The starting design is a 63-residue minibinder that lays its second and third helices against restriction endonuclease subunit S from Lactobacillus delbrueckii. The structures and effects described here are computed predictions, and real binding may differ.

Target sequence: WEWVRLGDVTRILMGQAPKGDTVSSNKENGIEFHQGKTFFGPKVIQRSDKYTSQDNKIIDAGTIVMAVRAPVGNVNLCDRKIYIGRGLAGIKPLKSGVNLLYLYNYLLTRKTHFESQATGSTFKAINGKIIENEVVPLPPLA

Starting binder sequence: MSLVEEIKKLIKEANEMLDKGQYKGFPEKLEKIQELFSQLGEKDIDKMSKVYDKLIDRAKKKQ

The binder's second helix runs from the target's Trp1, touched by binder Phe26, Pro27 and Leu30, to a target helix bearing Tyr102, Asn105, Tyr106 and Thr109. The binder's third helix returns along target residues Thr109 to His113, with salt bridges from Asp46 to target Lys111 and from Asp53 to target Arg110, and ends beside target Trp3 and Val135. Each step makes one change to the incumbent, the best design so far, which at first is the starting design.

Scoring Q63N suggests essentially unchanged binding to the target. Gln63, the binder's last residue, hydrogen bonds to target Trp3 and rests against it. The shorter asparagine gives up that bond but touches both Trp1 and Trp3. The hydrogen bond seems dispensable, or else the new contact offsets it. The incumbent stays.

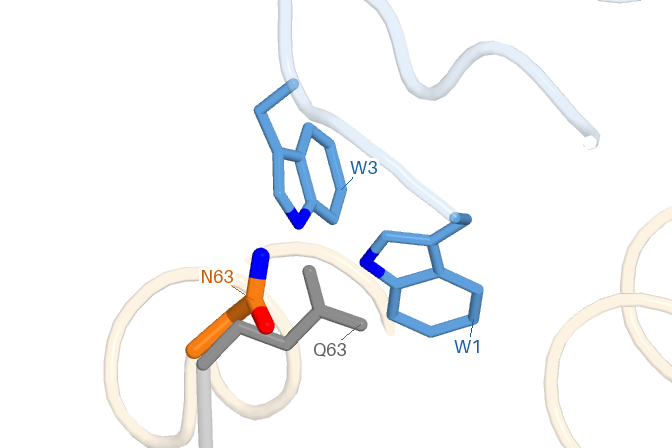
Q63N beside target Trp1 and Trp3, with the old side chain gray, the new one orange and target residues blue. In every panel, a dashed line is a polar contact in that particular model; only those that persist from model to model count as bonds in the text.

With Q34I, predicted binding comes out far stronger than for the incumbent. In the second helix, Gln34 lies against target Asn105, Tyr106 and Thr109, whereas isoleucine touches only Tyr106. Binder Ser38 now meets Asn105 and binder Tyr52 hydrogen bonds to Thr109, while a few contacts elsewhere lapse, including binder Glu31 with Tyr102. A nonpolar side chain plausibly suits the tyrosine ring better than an amide, which is costly to remove from water. Q34I is carried forward.

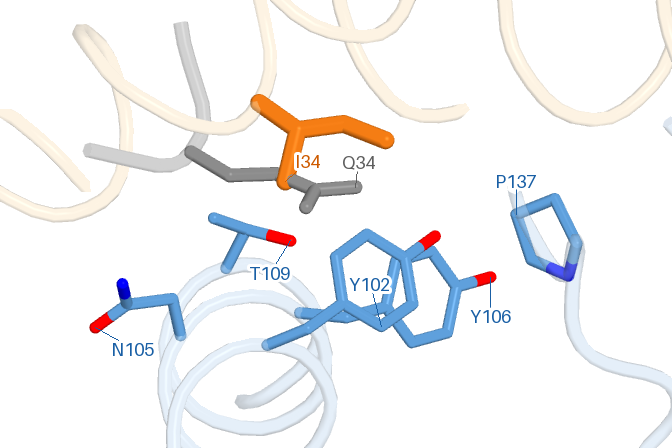
Q34I among target Tyr102, Asn105, Tyr106, Thr109 and Pro137.

The P27F variant probably binds much more strongly. Pro27, earlier in the same helix, reaches only target Trp1, but phenylalanine spans Trp1 and Trp3. Binder Leu30 also gains target Pro137, and binder Ile34 adds Tyr102 and Asn105. A broad aromatic ring is a natural partner for tryptophans, and it appears to seat the whole helix more closely. P27F joins the incumbent.

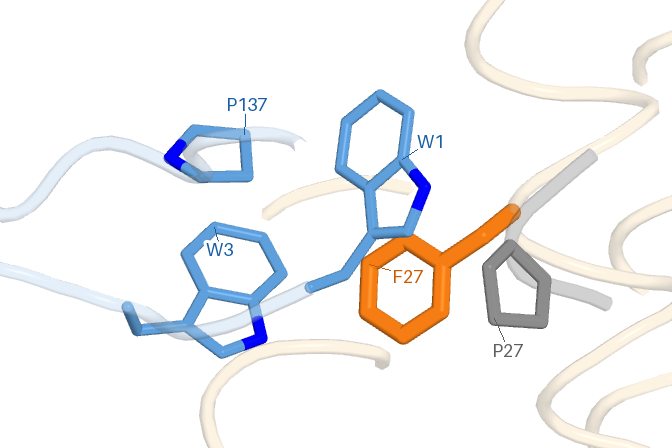
P27F with target Trp1, Trp3 and Pro137.

No effect on affinity is expected from E31M. Binder Glu31, a turn further along, now rests on target Trp1. Methionine keeps that contact and extends to Tyr102, but the extra reach brings no evident benefit, so glutamate stays.

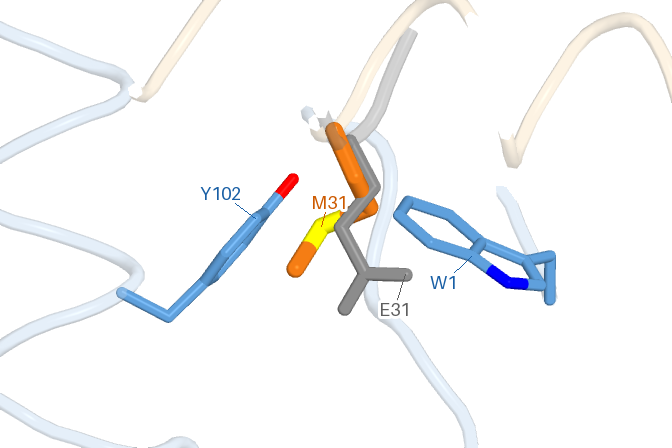
E31M near target Trp1 and Tyr102.

The complex with the binder bearing F27L is likely looser than with the incumbent. Leucine retains target Trp1 but loses Trp3, and a new contact between binder Asp53 and target His113 does not compensate. Being hydrophobic is apparently not enough at position 27, where the ring's reach seems to matter. Phe27 remains.

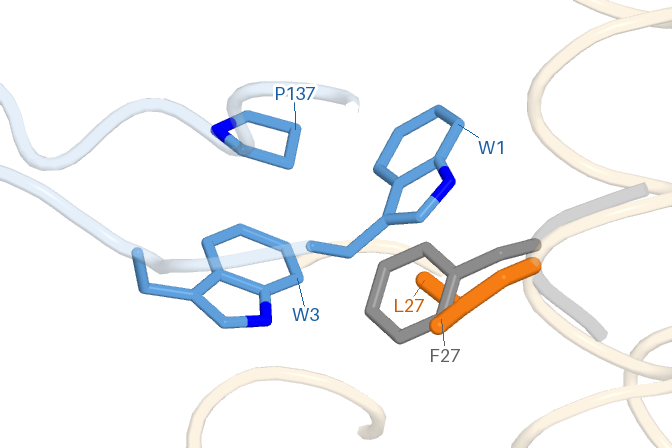
F27L with target Trp1, Trp3 and Pro137.

Scoring Y52E suggests far poorer binding. Tyr52, in the binder's third helix, both lies against target Thr109 and hydrogen bonds to it. The glutamate variant cannot be placed reliably on the target, so its contacts are unknown. Trading a large ring for a shorter, charged group may remove needed cover from the threonine. The change is dropped.

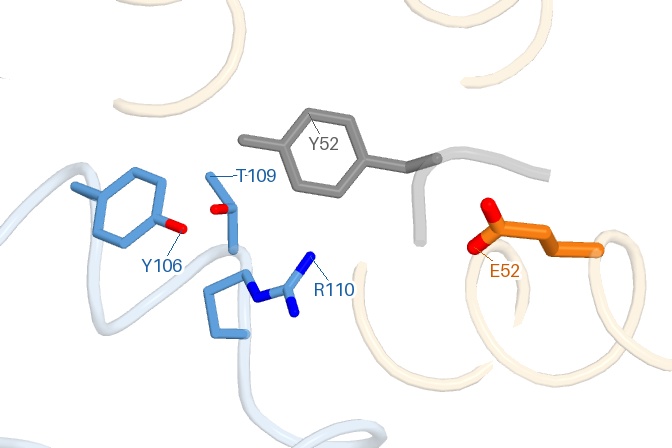
Y52E laid onto the incumbent's pose, near target Tyr106, Thr109 and Arg110.

With F37M, computed binding comes out stronger than for the incumbent. Both side chains sit against target Thr109 from the binder's second helix, so the visible differences lie elsewhere: binder Ile45 now reaches Thr109, and binder Tyr52 reaches Arg110. Flexible methionine may fit around the threonine more easily than a rigid ring, letting the third helix settle closer. The incumbent now carries Q34I, P27F and F37M.

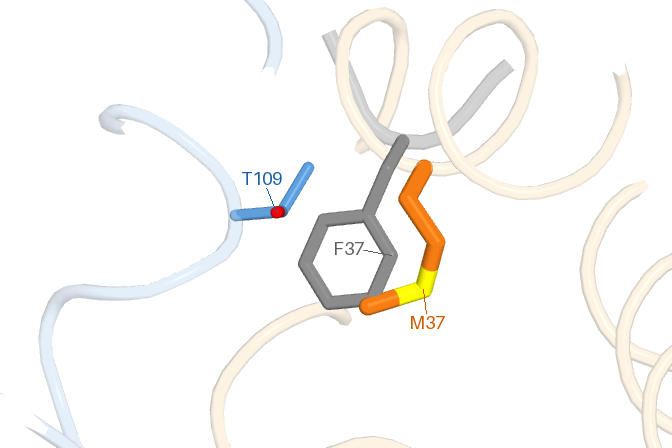
F37M against target Thr109.

The I45L variant probably binds about as strongly as the incumbent. Leucine takes over isoleucine's contact with target Thr109, while binder Ile34 slips off Asn105 and binder Glu42 no longer rests against Lys111. This third-helix position seems to accept either branched shape, and Ile45 is kept.

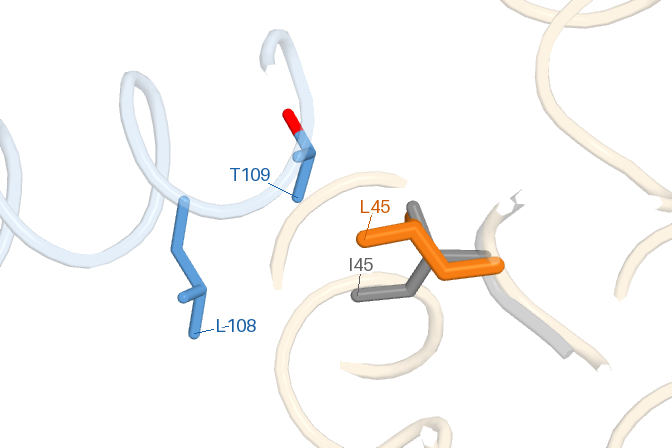
I45L beside target Leu108 and Thr109.

For K60L, the expected effect on affinity is negligible. Near the binder's end, Lys60 lies on target Trp3 and Val135, forms a salt bridge with Glu134 and hydrogen bonds to the backbone of Val135, but it also sits near the like charge of Arg110. Leucine keeps only the nonpolar contacts. The lost attractions and the relieved repulsion may roughly cancel. Lys60 stays.

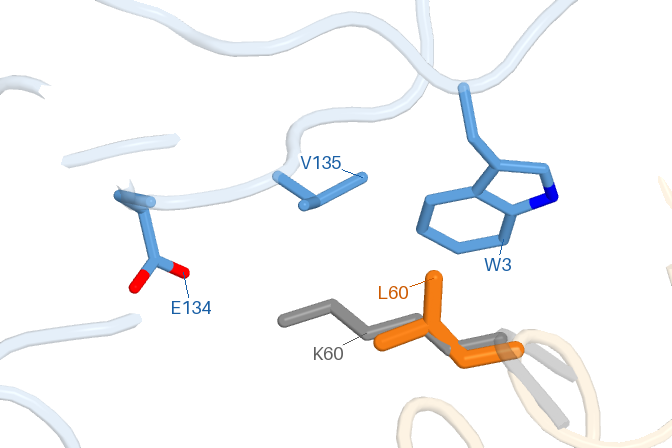
K60L with target Trp3, Glu134 and Val135.

The complex bearing F27L, this time alongside Met37, is likely looser than the incumbent's. Leucine again touches target Trp1 without Trp3. Binder Leu30 also leaves Pro137, and binder Ile34 leaves Tyr102 and Asn105. These are the very contacts that arrived with phenylalanine, which supports the idea that the ring helps position its neighbors. Phe27 is retained.

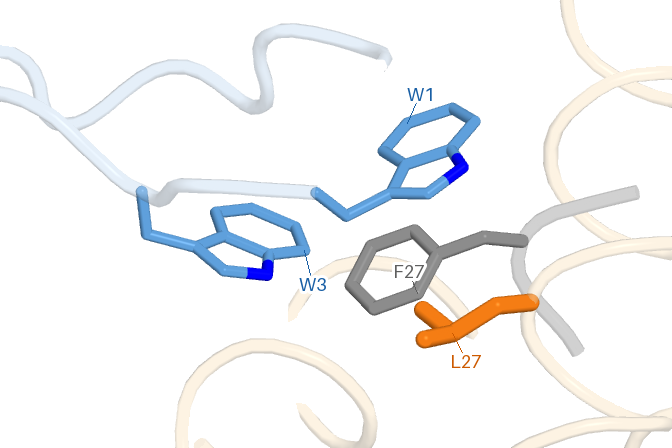
F27L beside target Trp1 and Trp3.

Scoring F27E suggests much poorer binding. The ring spanning target Trp1 and Trp3 gives way to a carboxylate, and no dependable bound arrangement emerges. Glutamate offers little nonpolar surface and prefers to stay in water, which would make it a worse partner for the tryptophans than leucine. The incumbent stands.

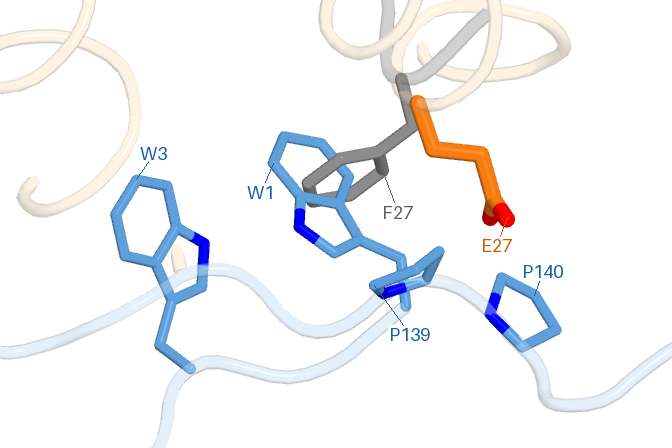
F27E with target Trp1, Trp3, Pro139 and Pro140.

With A59R, predicted binding comes out far weaker than for the incumbent. Ala59, late in the binder's third helix, sets its methyl group against target Trp3. With arginine, the binder's placement becomes uncertain. Arginine can stack on tryptophan, but a site where alanine already makes contact may leave no room for it. Alanine stays.

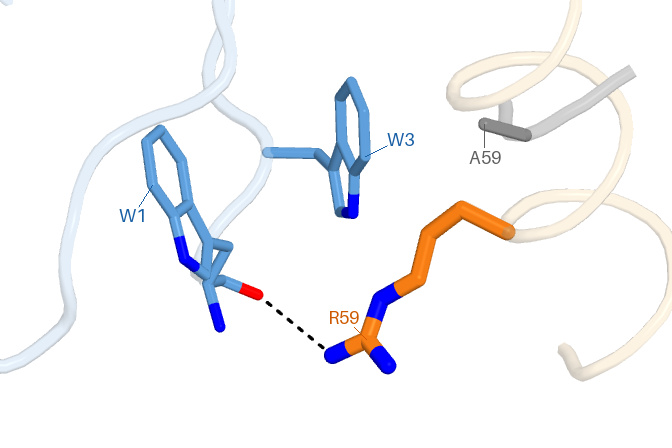
A59R near target Trp1 and Trp3.

The D53Q variant probably binds much less strongly. Asp53, midway along the third helix, forms a salt bridge with target Arg110. Glutamine still touches and hydrogen bonds to Arg110, and it bonds to the backbone of Thr109 as well. However, the charge pairing is gone, as are the contacts of binder Ile45 with Thr109 and binder Tyr52 with Arg110. Neutral hydrogen bonds seem a poor substitute for the short acid, so Asp53 is kept.

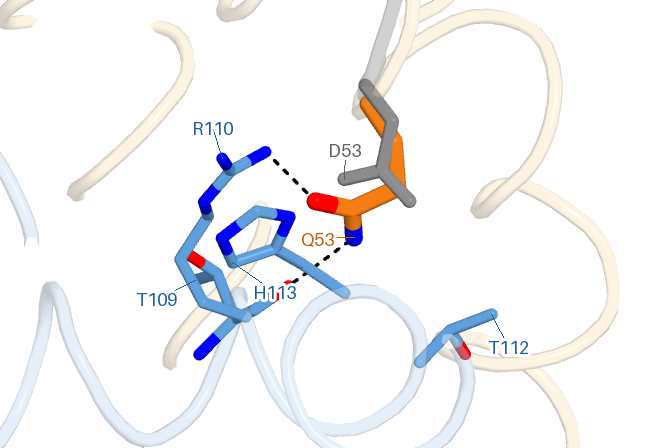
D53Q among target Thr109, Arg110, Thr112 and His113.

The expected effect of L30M on affinity is strongly detrimental. Leu30, in the second helix, rests on target Pro137, and methionine adds Trp1 and Trp3. Meanwhile binder Phe27 loses Trp3, and binder Ile34 loses Tyr102 and Asn105. The longer chain appears to intrude on the phenylalanine's space, gaining contacts at its neighbors' expense. The change is discarded.

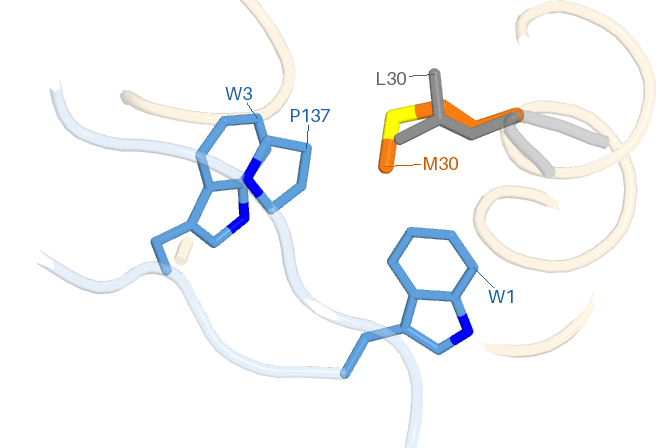
L30M with target Trp1, Trp3 and Pro137.

The complex with the binder bearing A59K is likely far looser than with the incumbent. As with arginine, replacing the methyl group next to target Trp3 leaves no trustworthy picture of the complex. Both replacements are long and positive, so crowding, charge or both could be responsible. Ala59 remains.

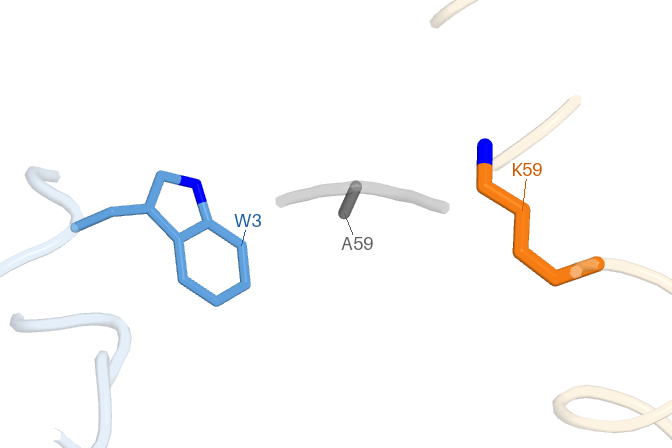
A59K laid onto the incumbent's pose, beside target Trp3.

Scoring E31L suggests poorer binding. Like methionine earlier, leucine keeps glutamate's contact with target Trp1 and adds Tyr102. Here, though, binder Ile45 parts from Thr109 and binder Tyr52 from Arg110. A branched side chain may be harder to accommodate than a flexible one, shifting the binder enough to disturb its third helix. Glu31 stays.

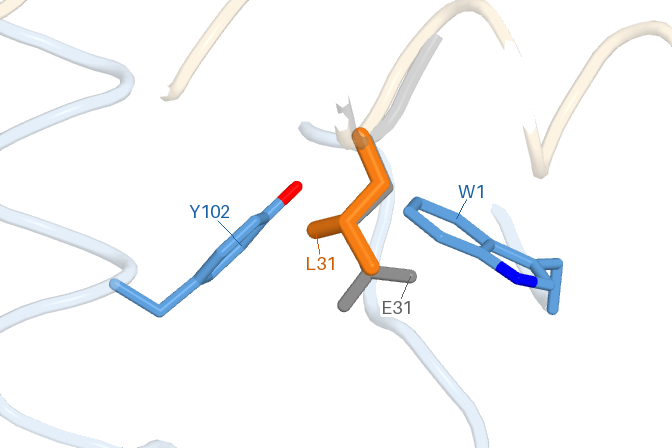
E31L near target Trp1 and Tyr102.

With E31F, computed binding comes out much weaker than for the incumbent. Phenylalanine extends beyond target Trp1 to Tyr102 and Pro139, while binder Tyr52 again loses Arg110. The contacts alone do not explain so large a drop, although the trend from methionine through leucine to phenylalanine hints that rigid bulk fits poorly here. Glutamate is retained.

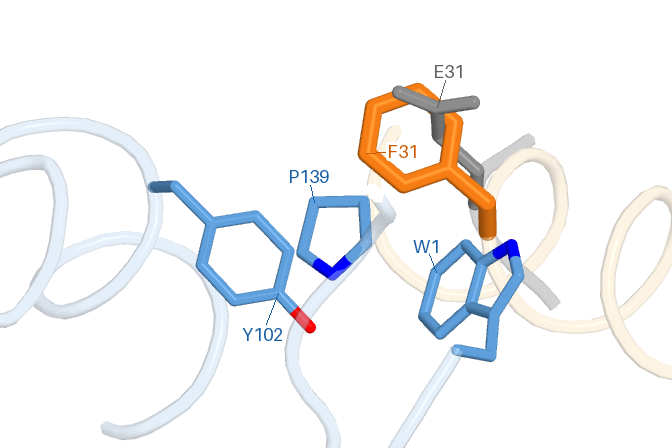
E31F with target Trp1, Tyr102 and Pro139.

The I56W variant probably binds far less strongly. Ile56, in the third helix, lies against target Trp3 and Arg110. Tryptophan keeps both, adds Val135 and Tyr106, and hydrogen bonds to the tyrosine. Elsewhere, the salt bridge to target Lys111 passes from binder Glu42 to Asp46, and binder Ile34 gains Thr109 as Ile45 loses it. This reshuffling suggests that the large ring pushes the binder out of its fit. Ile56 stays.

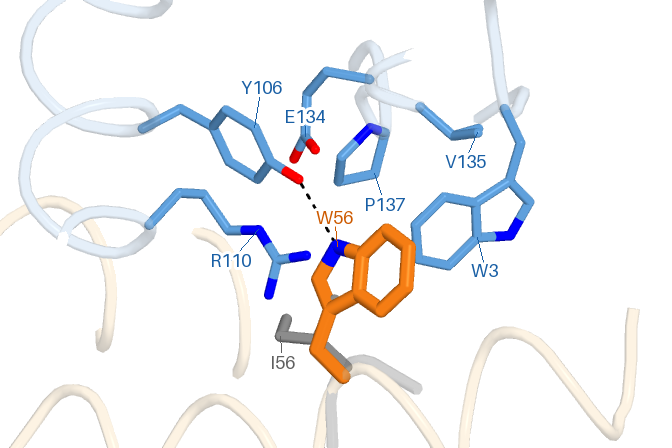
I56W among target Trp3, Tyr106, Arg110, Glu134, Val135 and Pro137.

The best design overall combines P27F, Q34I and F37M, all in the second helix. It has a confidently modelled interface and is predicted to bind far more strongly than the starting design.

Final binder sequence: MSLVEEIKKLIKEANEMLDKGQYKGFFEKLEKIIELMSQLGEKDIDKMSKVYDKLIDRAKKKQ

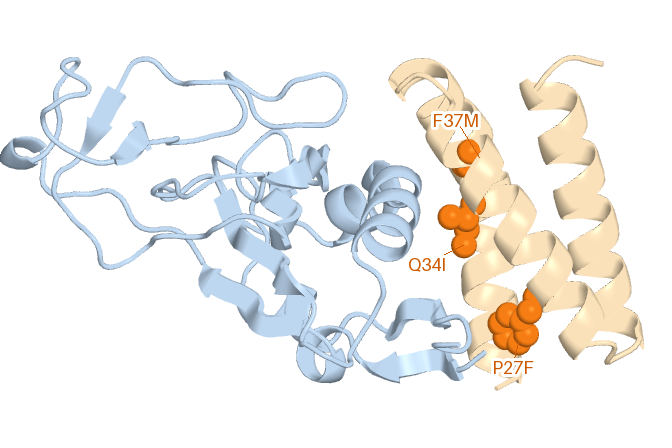
The whole final complex, with the target pale blue, the binder pale orange and the side chains that differ from the start as orange spheres.

For this target, the predictions favor well-fitted nonpolar side chains along the binder's second helix. Position 27 calls for an aromatic ring spanning target Trp1 and Trp3, position 30 for leucine on Pro137, and position 34 for isoleucine against Tyr102, Asn105 and Tyr106. At position 37, flexible methionine suits target Thr109 better than phenylalanine does.

On the third helix, they favor keeping Tyr52 over target Thr109, the negative charge of Asp53 against target Arg110, and the compact Ile56 and Ala59 beside target Trp3. There is more latitude at binder positions 45, 60 and 63, where leucine, leucine and asparagine respectively make little predicted difference, and position 31 tolerates methionine.

The changes to avoid, on these predictions, are a charged side chain at binder position 27, 52 or 59, a neutral amide at 53, leucine at 27, leucine or phenylalanine at 31, and extra length or bulk at 30 or 56. Several of these touch more of the target yet fare worse, so a new contact is best judged together with what happens to the rest of the interface.